User: Which surface does this minibinder cover on the CARD domain of rat B-cell lymphoma/leukemia 10?

Target: LTEVKKDALENLRVYLCEKIIAERHFDHLRAKKILSREDTEEISCRTSSRKRAGKLLDYLQENPKGLDTLVESIRREKTQNFLIQKITD

Starting binder: SLQIERDMARLADPNISDRDFEETARRAIRDLANRDPGIGKYERFLLLGLAIAIQEGMSPSDMQVMINTLQALAQN

The two are predicted to dock like this:
């Protein structure tokens, strides 16, 4: 069962790394003190977007508030896109 | 935390309507962002995946397949 959950988490991690653009969330994560400036520099040094997202997830998984704060950042980004869409309609 | 467990069960319900799925998913994601301490690490990851899927425009039925597949893998 634990090994099955590891497989499910790995499949989900692959999806997340393909879709998360780490840099979009740095300002919010820093404002909430989840990441330091040095953390964001270390993440930015990865050579591909997938590697940057993976490094971000590694940092956030070890912080009990990390994943929750990333979800908050994603929700804020969605709200901004909704407002932009409403204006252009 | 009991609301989160009910929400996760509803998201896995094969009979849920698309509208109810979307409402339930958005509520569960909002509750996670408000730092509900009863949510485990697996559920946090799954809800992060749903938040991304919603951002990417994935249909409710495709999101439910993802949830059911991941939950079935976790339970086998």
């Amino acid at each position: 069962l634990t090994e099955v959950k590891k497989d499910a988490l790995e499949n989900l991690r692959v999806y997340l790394c393909e879709k998360i653009i780490a840099e979009r969330h740095f300002d919010h994560l820093r404002a909430k003190k989840i990441l330091s400036r040095e953390d964001t520099e270390e993440i930015s040094c990865r050579t591909s977007s997938r590697k940057r997202a993976g490094k971000l997830l590694d940092y956030l998984q070890e912080n009990p508030k990390g994943l929750d704060t990333l979800v908050e950042s994603i929700r804020r980004e969605k709200t901004q896109n909704f407002l932009i869409q409403k204006i252009t309609d | 935390s009991l609301q989160i467990e009910r929400d996760m069960a509803r998201l896995a319900d094969p009979n849920i309507s698309d509208r109810d799925f979307e409402e339930t998913a958005r509520r569960a994601i909002r509750d996670l962002a408000n730092r509900d301490p009863g949510i485990g690490k697996y559920e946090r990851f799954l809800l992060l995946g749903l938040a991304i899927a919603i951002q990417e425009g994935m249909s409710p039925s495709d999101m439910q397949v993802m949830i059911n597949t991941l939950q079935a893998l976790a339970q086998n």

Reply: It covers a helical, largely hydrophobic patch around target Leu12, Tyr15, Leu16, Val71 and Ile74, bordered by charged Lys19, Asp68, Arg75 and Lys78. Binder helix 3 lies across it, flanked by helices 2 and 4. All structures and binding effects here are computed, not measured.

User: What's the likely effect of F45G/A74Q/N76V?

Reply: A predicted loss in binding, so the start remains the parent sequence, the best design so far. Binder Phe45 in helix 3 rests against target Leu9, Leu12, Leu16, Gln61 and Leu67, while binder Ala74 and Asn76 lie near the target's N-terminus. The mutant cannot be placed reliably. Glycine plausibly costs packing and helix stability, but its effect isn't isolated.

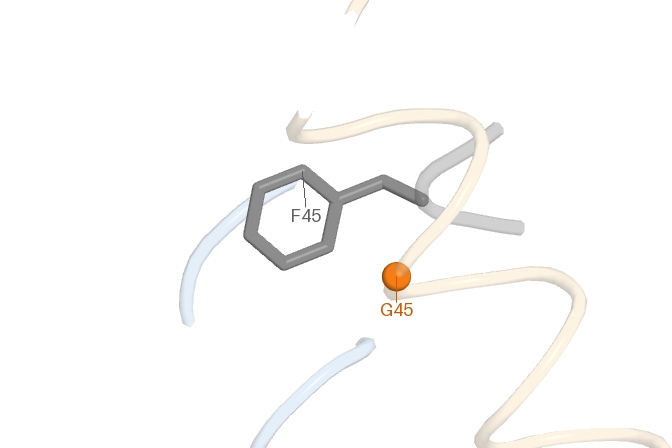
F45G, with the old binder laid onto the new pose, the old side chain gray and the new orange; target residues, otherwise blue, are too distant to draw. Only one of the repeated predictions is pictured each time, with dashes for its possible hydrogen bonds; the text follows the consensus of the predictions, so the two can differ.

User: How does R30Q/A51W affect recognition of the target?

Reply: Predicted recognition improves greatly, and this becomes the parent sequence. In binder helix 3, Ala51 only grazes target Ile74, whereas Trp51 lies against target Val71 and Arg75, probably covering exposed nonpolar surface. The binder shifts, and its helix 2 loses contacts, including that of position 30 with target Arg75.

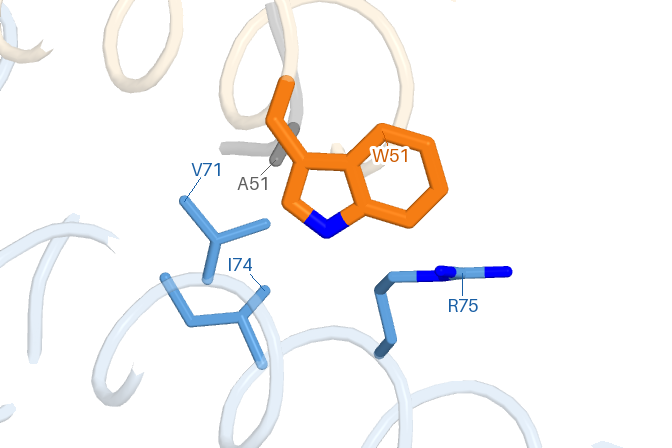
A51W with target Val71, Ile74 and Arg75.

User: Categorise Y42F/D62M/L73W: affinity-enhancing, affinity-reducing or affinity-neutral.

Reply: Predicted to be strongly affinity-reducing. In the parent sequence, Tyr42 in helix 3 touches target Leu1 and Leu9; in helix 4, Asp62 hydrogen-bonds to target Tyr15 and Leu73 meets target Lys5 and Leu9. Methionine is a poor hydrogen-bond partner, which may matter, but no dependable pose emerges to examine.

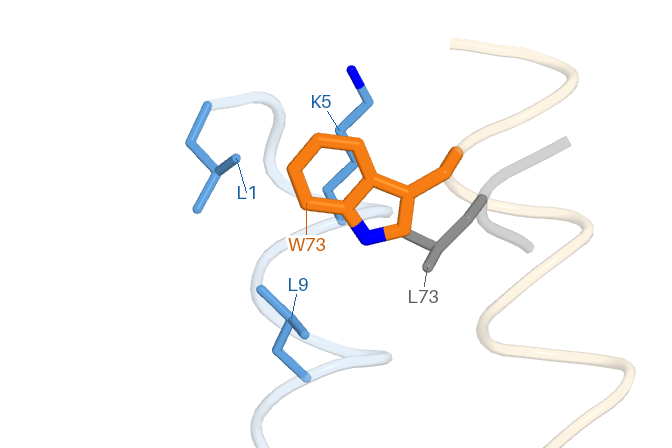
L73W with target Leu1, Lys5 and Leu9.

User: Give me a call on Y42M/D62L: keep, cut or indifferent?

Reply: Cut; modelled binding worsens sharply. Binder Met42 only brushes target Leu9 and Gln61, and binder Leu62 touches target Tyr15 without the hydrogen bond. Losing either the aromatic ring or that polar link could be responsible.

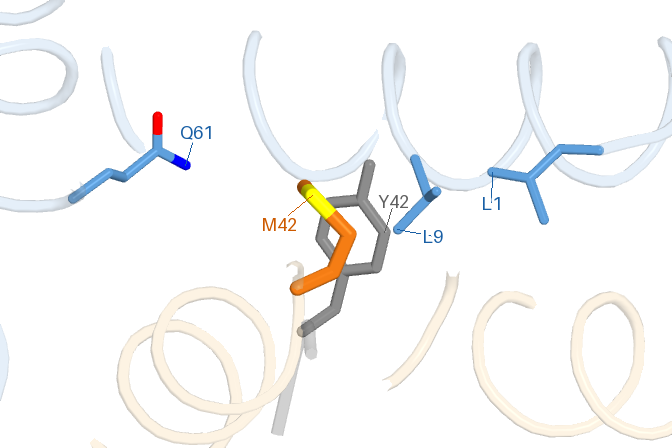
Y42M with target Leu1, Leu9 and Gln61.

User: Is binding better after Y42F/Q55M/E56D, or not?

Reply: No, it's predicted to be worse. Along binder helix 3, Phe42 keeps tyrosine's contacts and Met55 keeps target Lys78 but loses Ile74. The shorter binder Asp56 retains the salt bridge to target Lys19 without packing against it. Thinner packing is a possible cause.

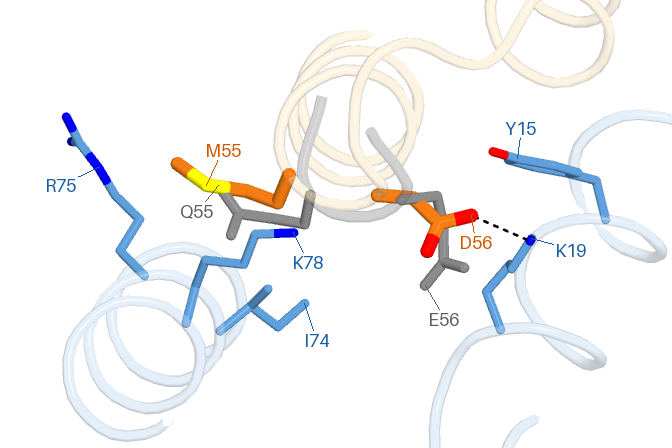
Q55M/E56D with target Lys19, Ile74 and Lys78.

User: What's the likely effect of L48F/D62V/T69F?

Reply: A large predicted loss in binding. Binder Leu48 in helix 3 sits against target Leu16, Leu70 and Val71; phenylalanine also reaches Ile20, Leu67 and Ile74. Binder Phe69 in helix 4 settles onto target Ala8 and Leu12, but binder Val62 loses the hydrogen bond to target Tyr15. That loss, or crowding by the rings, may outweigh the added contact.

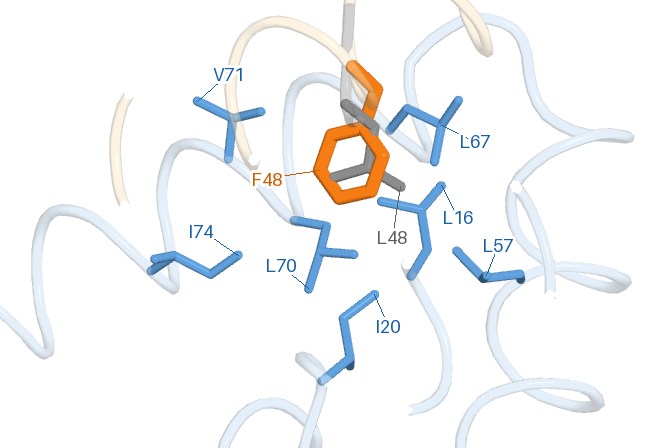
L48F with target Leu16, Ile20, Leu67, Leu70, Val71 and Ile74.

User: Help me understand what W51A does to recognition.

Reply: Predicted recognition suffers badly. Without the binder's indole ring against target Val71 and Arg75, no reliable pose remains. Since binder Gln30 is still present, this reversal points to Trp51 as the main source of the earlier gain.

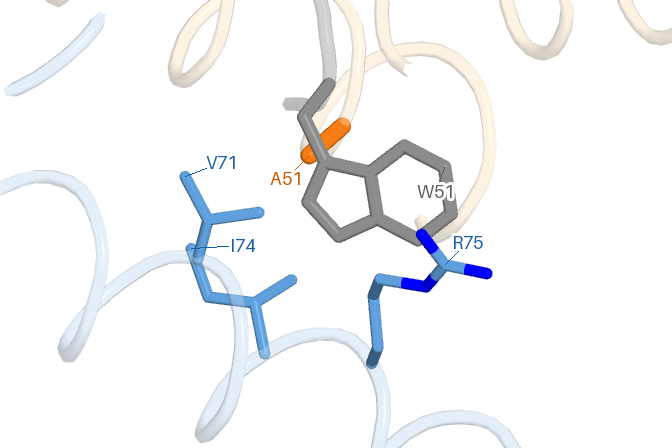
W51A with target Val71, Ile74 and Arg75.

User: How would you categorise F45L/E56Q for affinity?

Reply: Affinity-neutral in the predictions, so it isn't carried forward. Binder Leu45 keeps target Leu12 and Leu16, trading Leu9 and Arg13 for Leu67. Binder Gln56 still leans on target Lys19 without the salt bridge, suggesting that this charge pair is dispensable.

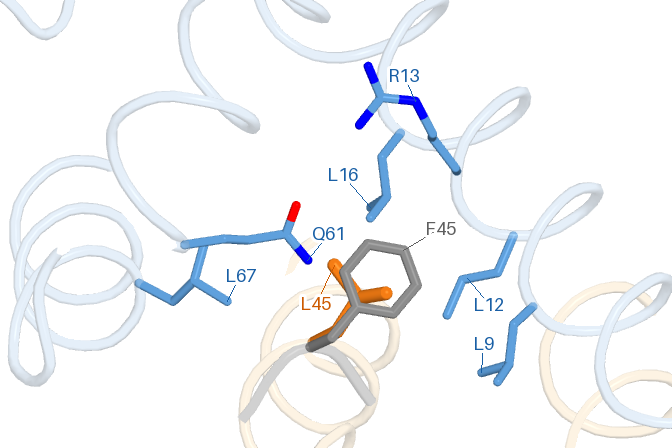
F45L with target Leu9, Leu12, Arg13, Leu16 and Leu67.

User: Keep, cut or indifferent on W51A/E56Q?

Reply: Cut; computed binding is far worse. Binder Ala51 merely skims target Val71 and Ile74, and the pose shifts. Binder Gln56 swaps the salt bridge for a hydrogen bond to the backbone of target Lys19. Given the result for W51A alone, the missing tryptophan is the probable cause.

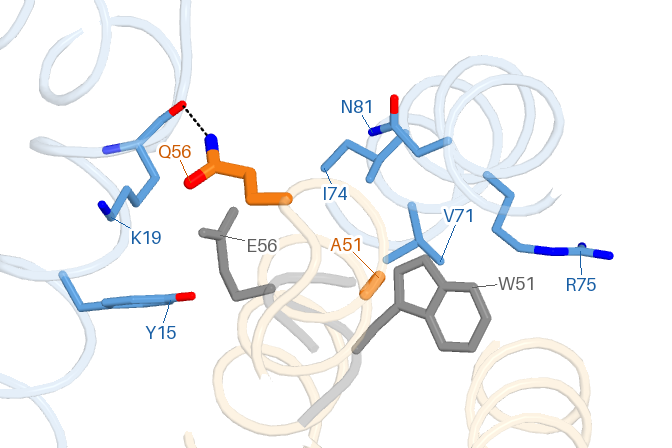
W51A/E56Q with target Lys19, Val71, Ile74 and Arg75.

User: Is binding better after L47R/A53V/E56Q, or not?

Reply: Better, yes, by prediction, and all three helix 3 mutations enter the parent sequence. Binder Val53 rests on target Tyr15, which alanine hardly reaches, while binder Gln56 stays against target Lys19 without a salt bridge. Neither leucine nor arginine at binder position 47 makes lasting target contact. Extra nonpolar cover for the tyrosine ring may explain the gain, though no mutant isolates it.

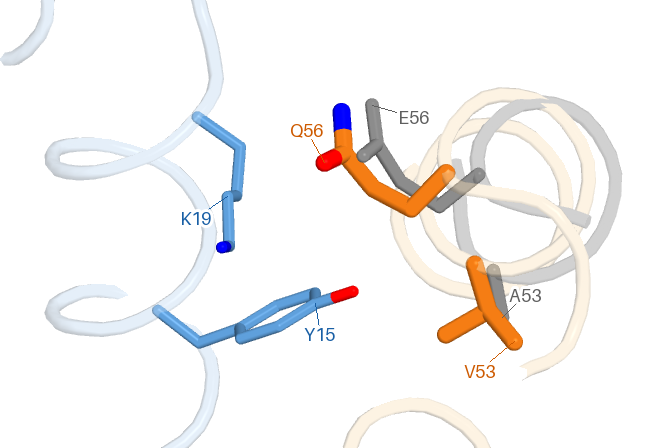
A53V/E56Q with target Tyr15 and Lys19.

User: What's the likely effect of I52V?

Reply: A slight predicted gain in binding, making this the parent sequence. Binder Val52, in helix 3, keeps target Tyr15, Leu16, Lys19 and Ile20 but no longer reaches Ile74. The smaller side chain may fit more easily; the contacts alone don't explain the gain.

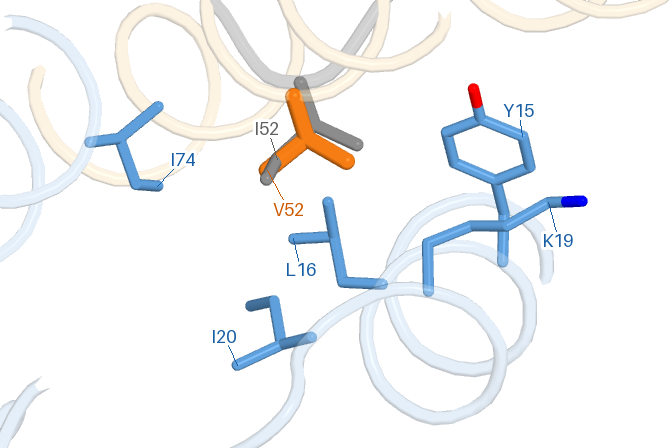
I52V with target Tyr15, Leu16, Lys19, Ile20 and Ile74.

User: I wonder how Y42W affects recognition.

Reply: Modelled recognition looks essentially the same, so the parent sequence stays. Binder Trp42 keeps target Leu9 and loses Leu1, while binder Met66 picks up target Leu12. This edge seems to tolerate a larger ring without rewarding it.

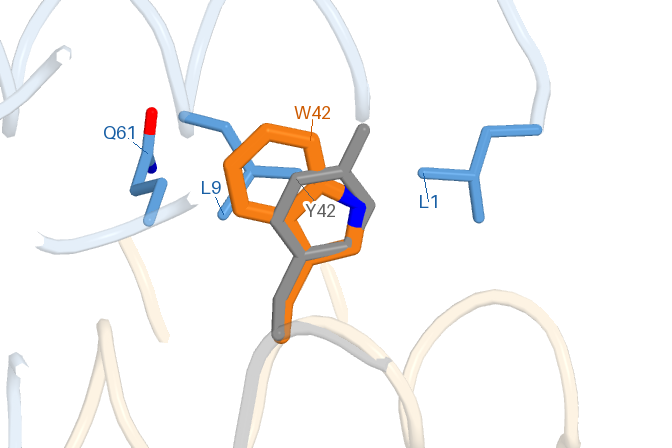
Y42W with target Leu1, Leu9 and Gln61.

User: Categorise V65I/A72S: does it enhance affinity, reduce it or neither?

Reply: It's expected to be affinity-neutral and isn't adopted. In binder helix 4, Ile65 meets target Tyr15 as valine does, and Ser72, like alanine, scarcely reaches target Val4, Lys5 and Ala8. Binder Trp51 gains contact with target Lys78, to no evident benefit.

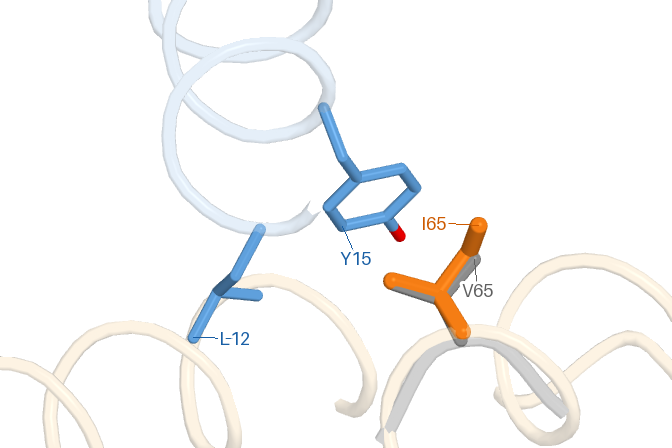
V65I with target Leu12 and Tyr15.

User: Your call on Q55F/L73W: keep, cut or indifferent?

Reply: Cut; predicted binding worsens. Binder Phe55 contacts target Ile74, Glu77 and Lys78 but cannot make glutamine's hydrogen bond to Glu77. Binder Trp73 adds target Leu1, while a backbone hydrogen bond between binder Gln75 and target Lys5 disappears. Trading polar links for bulk may suit this charged rim poorly.

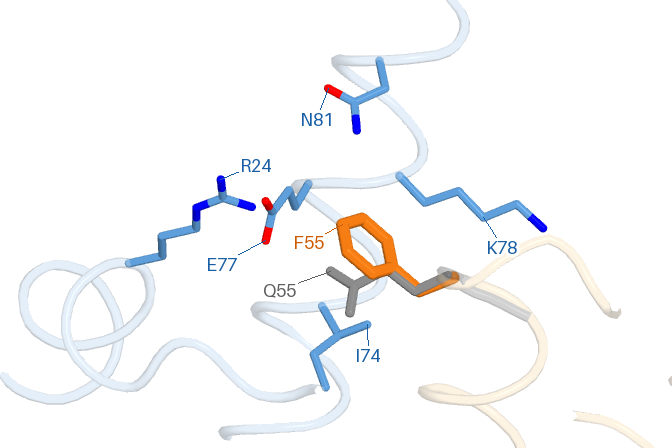
Q55F with target Ile74, Glu77 and Lys78.

User: Is binding better after F45L alone, or not?

Reply: Not better; it's predicted to be about unchanged, and binder Phe45 stays. Leucine holds target Leu16 and adds Leu67, giving up Leu9, Leu12 and Arg13. The salt bridge from binder Asp36 to target Lys5 also goes. A sizeable hydrophobic side chain seems sufficient here, aromatic or not.

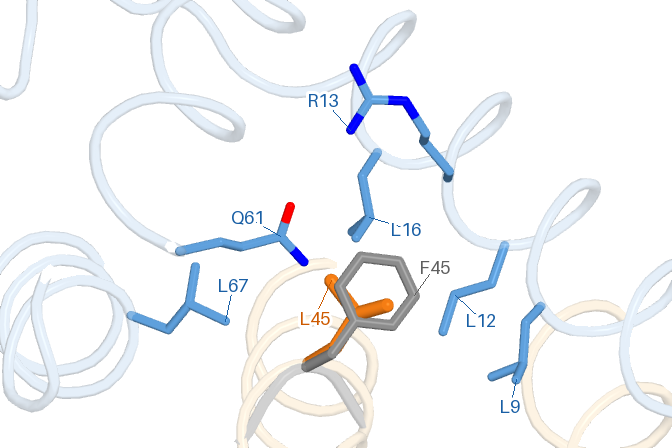
F45L with target Leu9, Leu12, Arg13, Leu16 and Leu67.

User: What's the likely effect of D62Y?

Reply: A predicted loss in binding. Binder Tyr62 still touches target Tyr15 but hydrogen-bonds to Lys19 instead. Other contacts rearrange, with binder Val52 leaving target Tyr15. This single mutation suggests that a compact hydrogen-bond acceptor suits the position better than a ring.

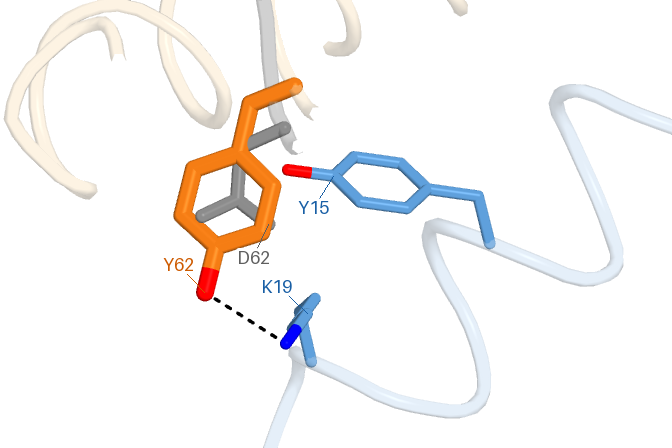
D62Y with target Tyr15 and Lys19.

User: Which design comes out best, and what does this target want?

Reply: The R30Q/L47R/A51W/I52V/A53V/E56Q mutant, which has a confidently modelled interface and is predicted to bind far better than the start.

Final binder: SLQIERDMARLADPNISDRDFEETARRAIQDLANRDPGIGKYERFLRLGLWVVIQQGMSPSDMQVMINTLQALAQN

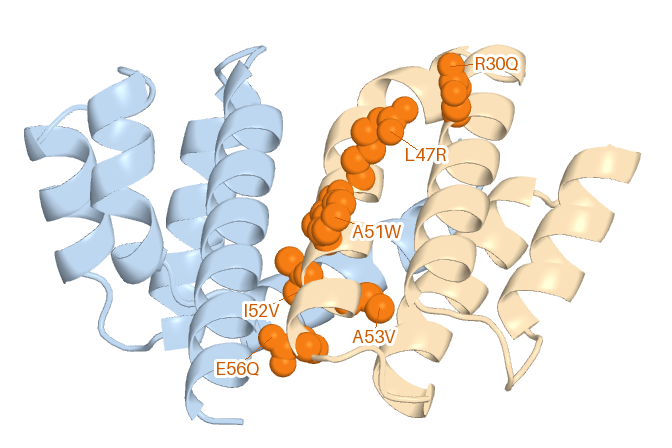
The final complex, with the target pale blue, the binder pale orange and side chains that differ from the start as orange spheres.

The predictions favor a hydrophobic face on binder helix 3, most clearly Trp51 against target Val71 and Arg75. Beside it, they favor phenylalanine or leucine at binder position 45 and, narrowly, valine at 52, both joining binder Leu48 around target Leu16. Tyrosine or tryptophan serves at binder position 42.

Around target Tyr15, the favored design combines nonpolar contact from binder Val53 and Val65 with a hydrogen bond from binder Asp62. At the rim, it pairs binder Gln55 with target Glu77 and keeps the untested salt bridge from binder Arg44 to target Asp68; binder position 56 needs no charge.

The predictions argue against alanine at binder position 51 or replacing Asp62 with a hydrophobic or aromatic residue. Glycine at 45 and bulky rings at 48, 55, 69 or 73 also look unfavorable, though that evidence comes only from combined mutations.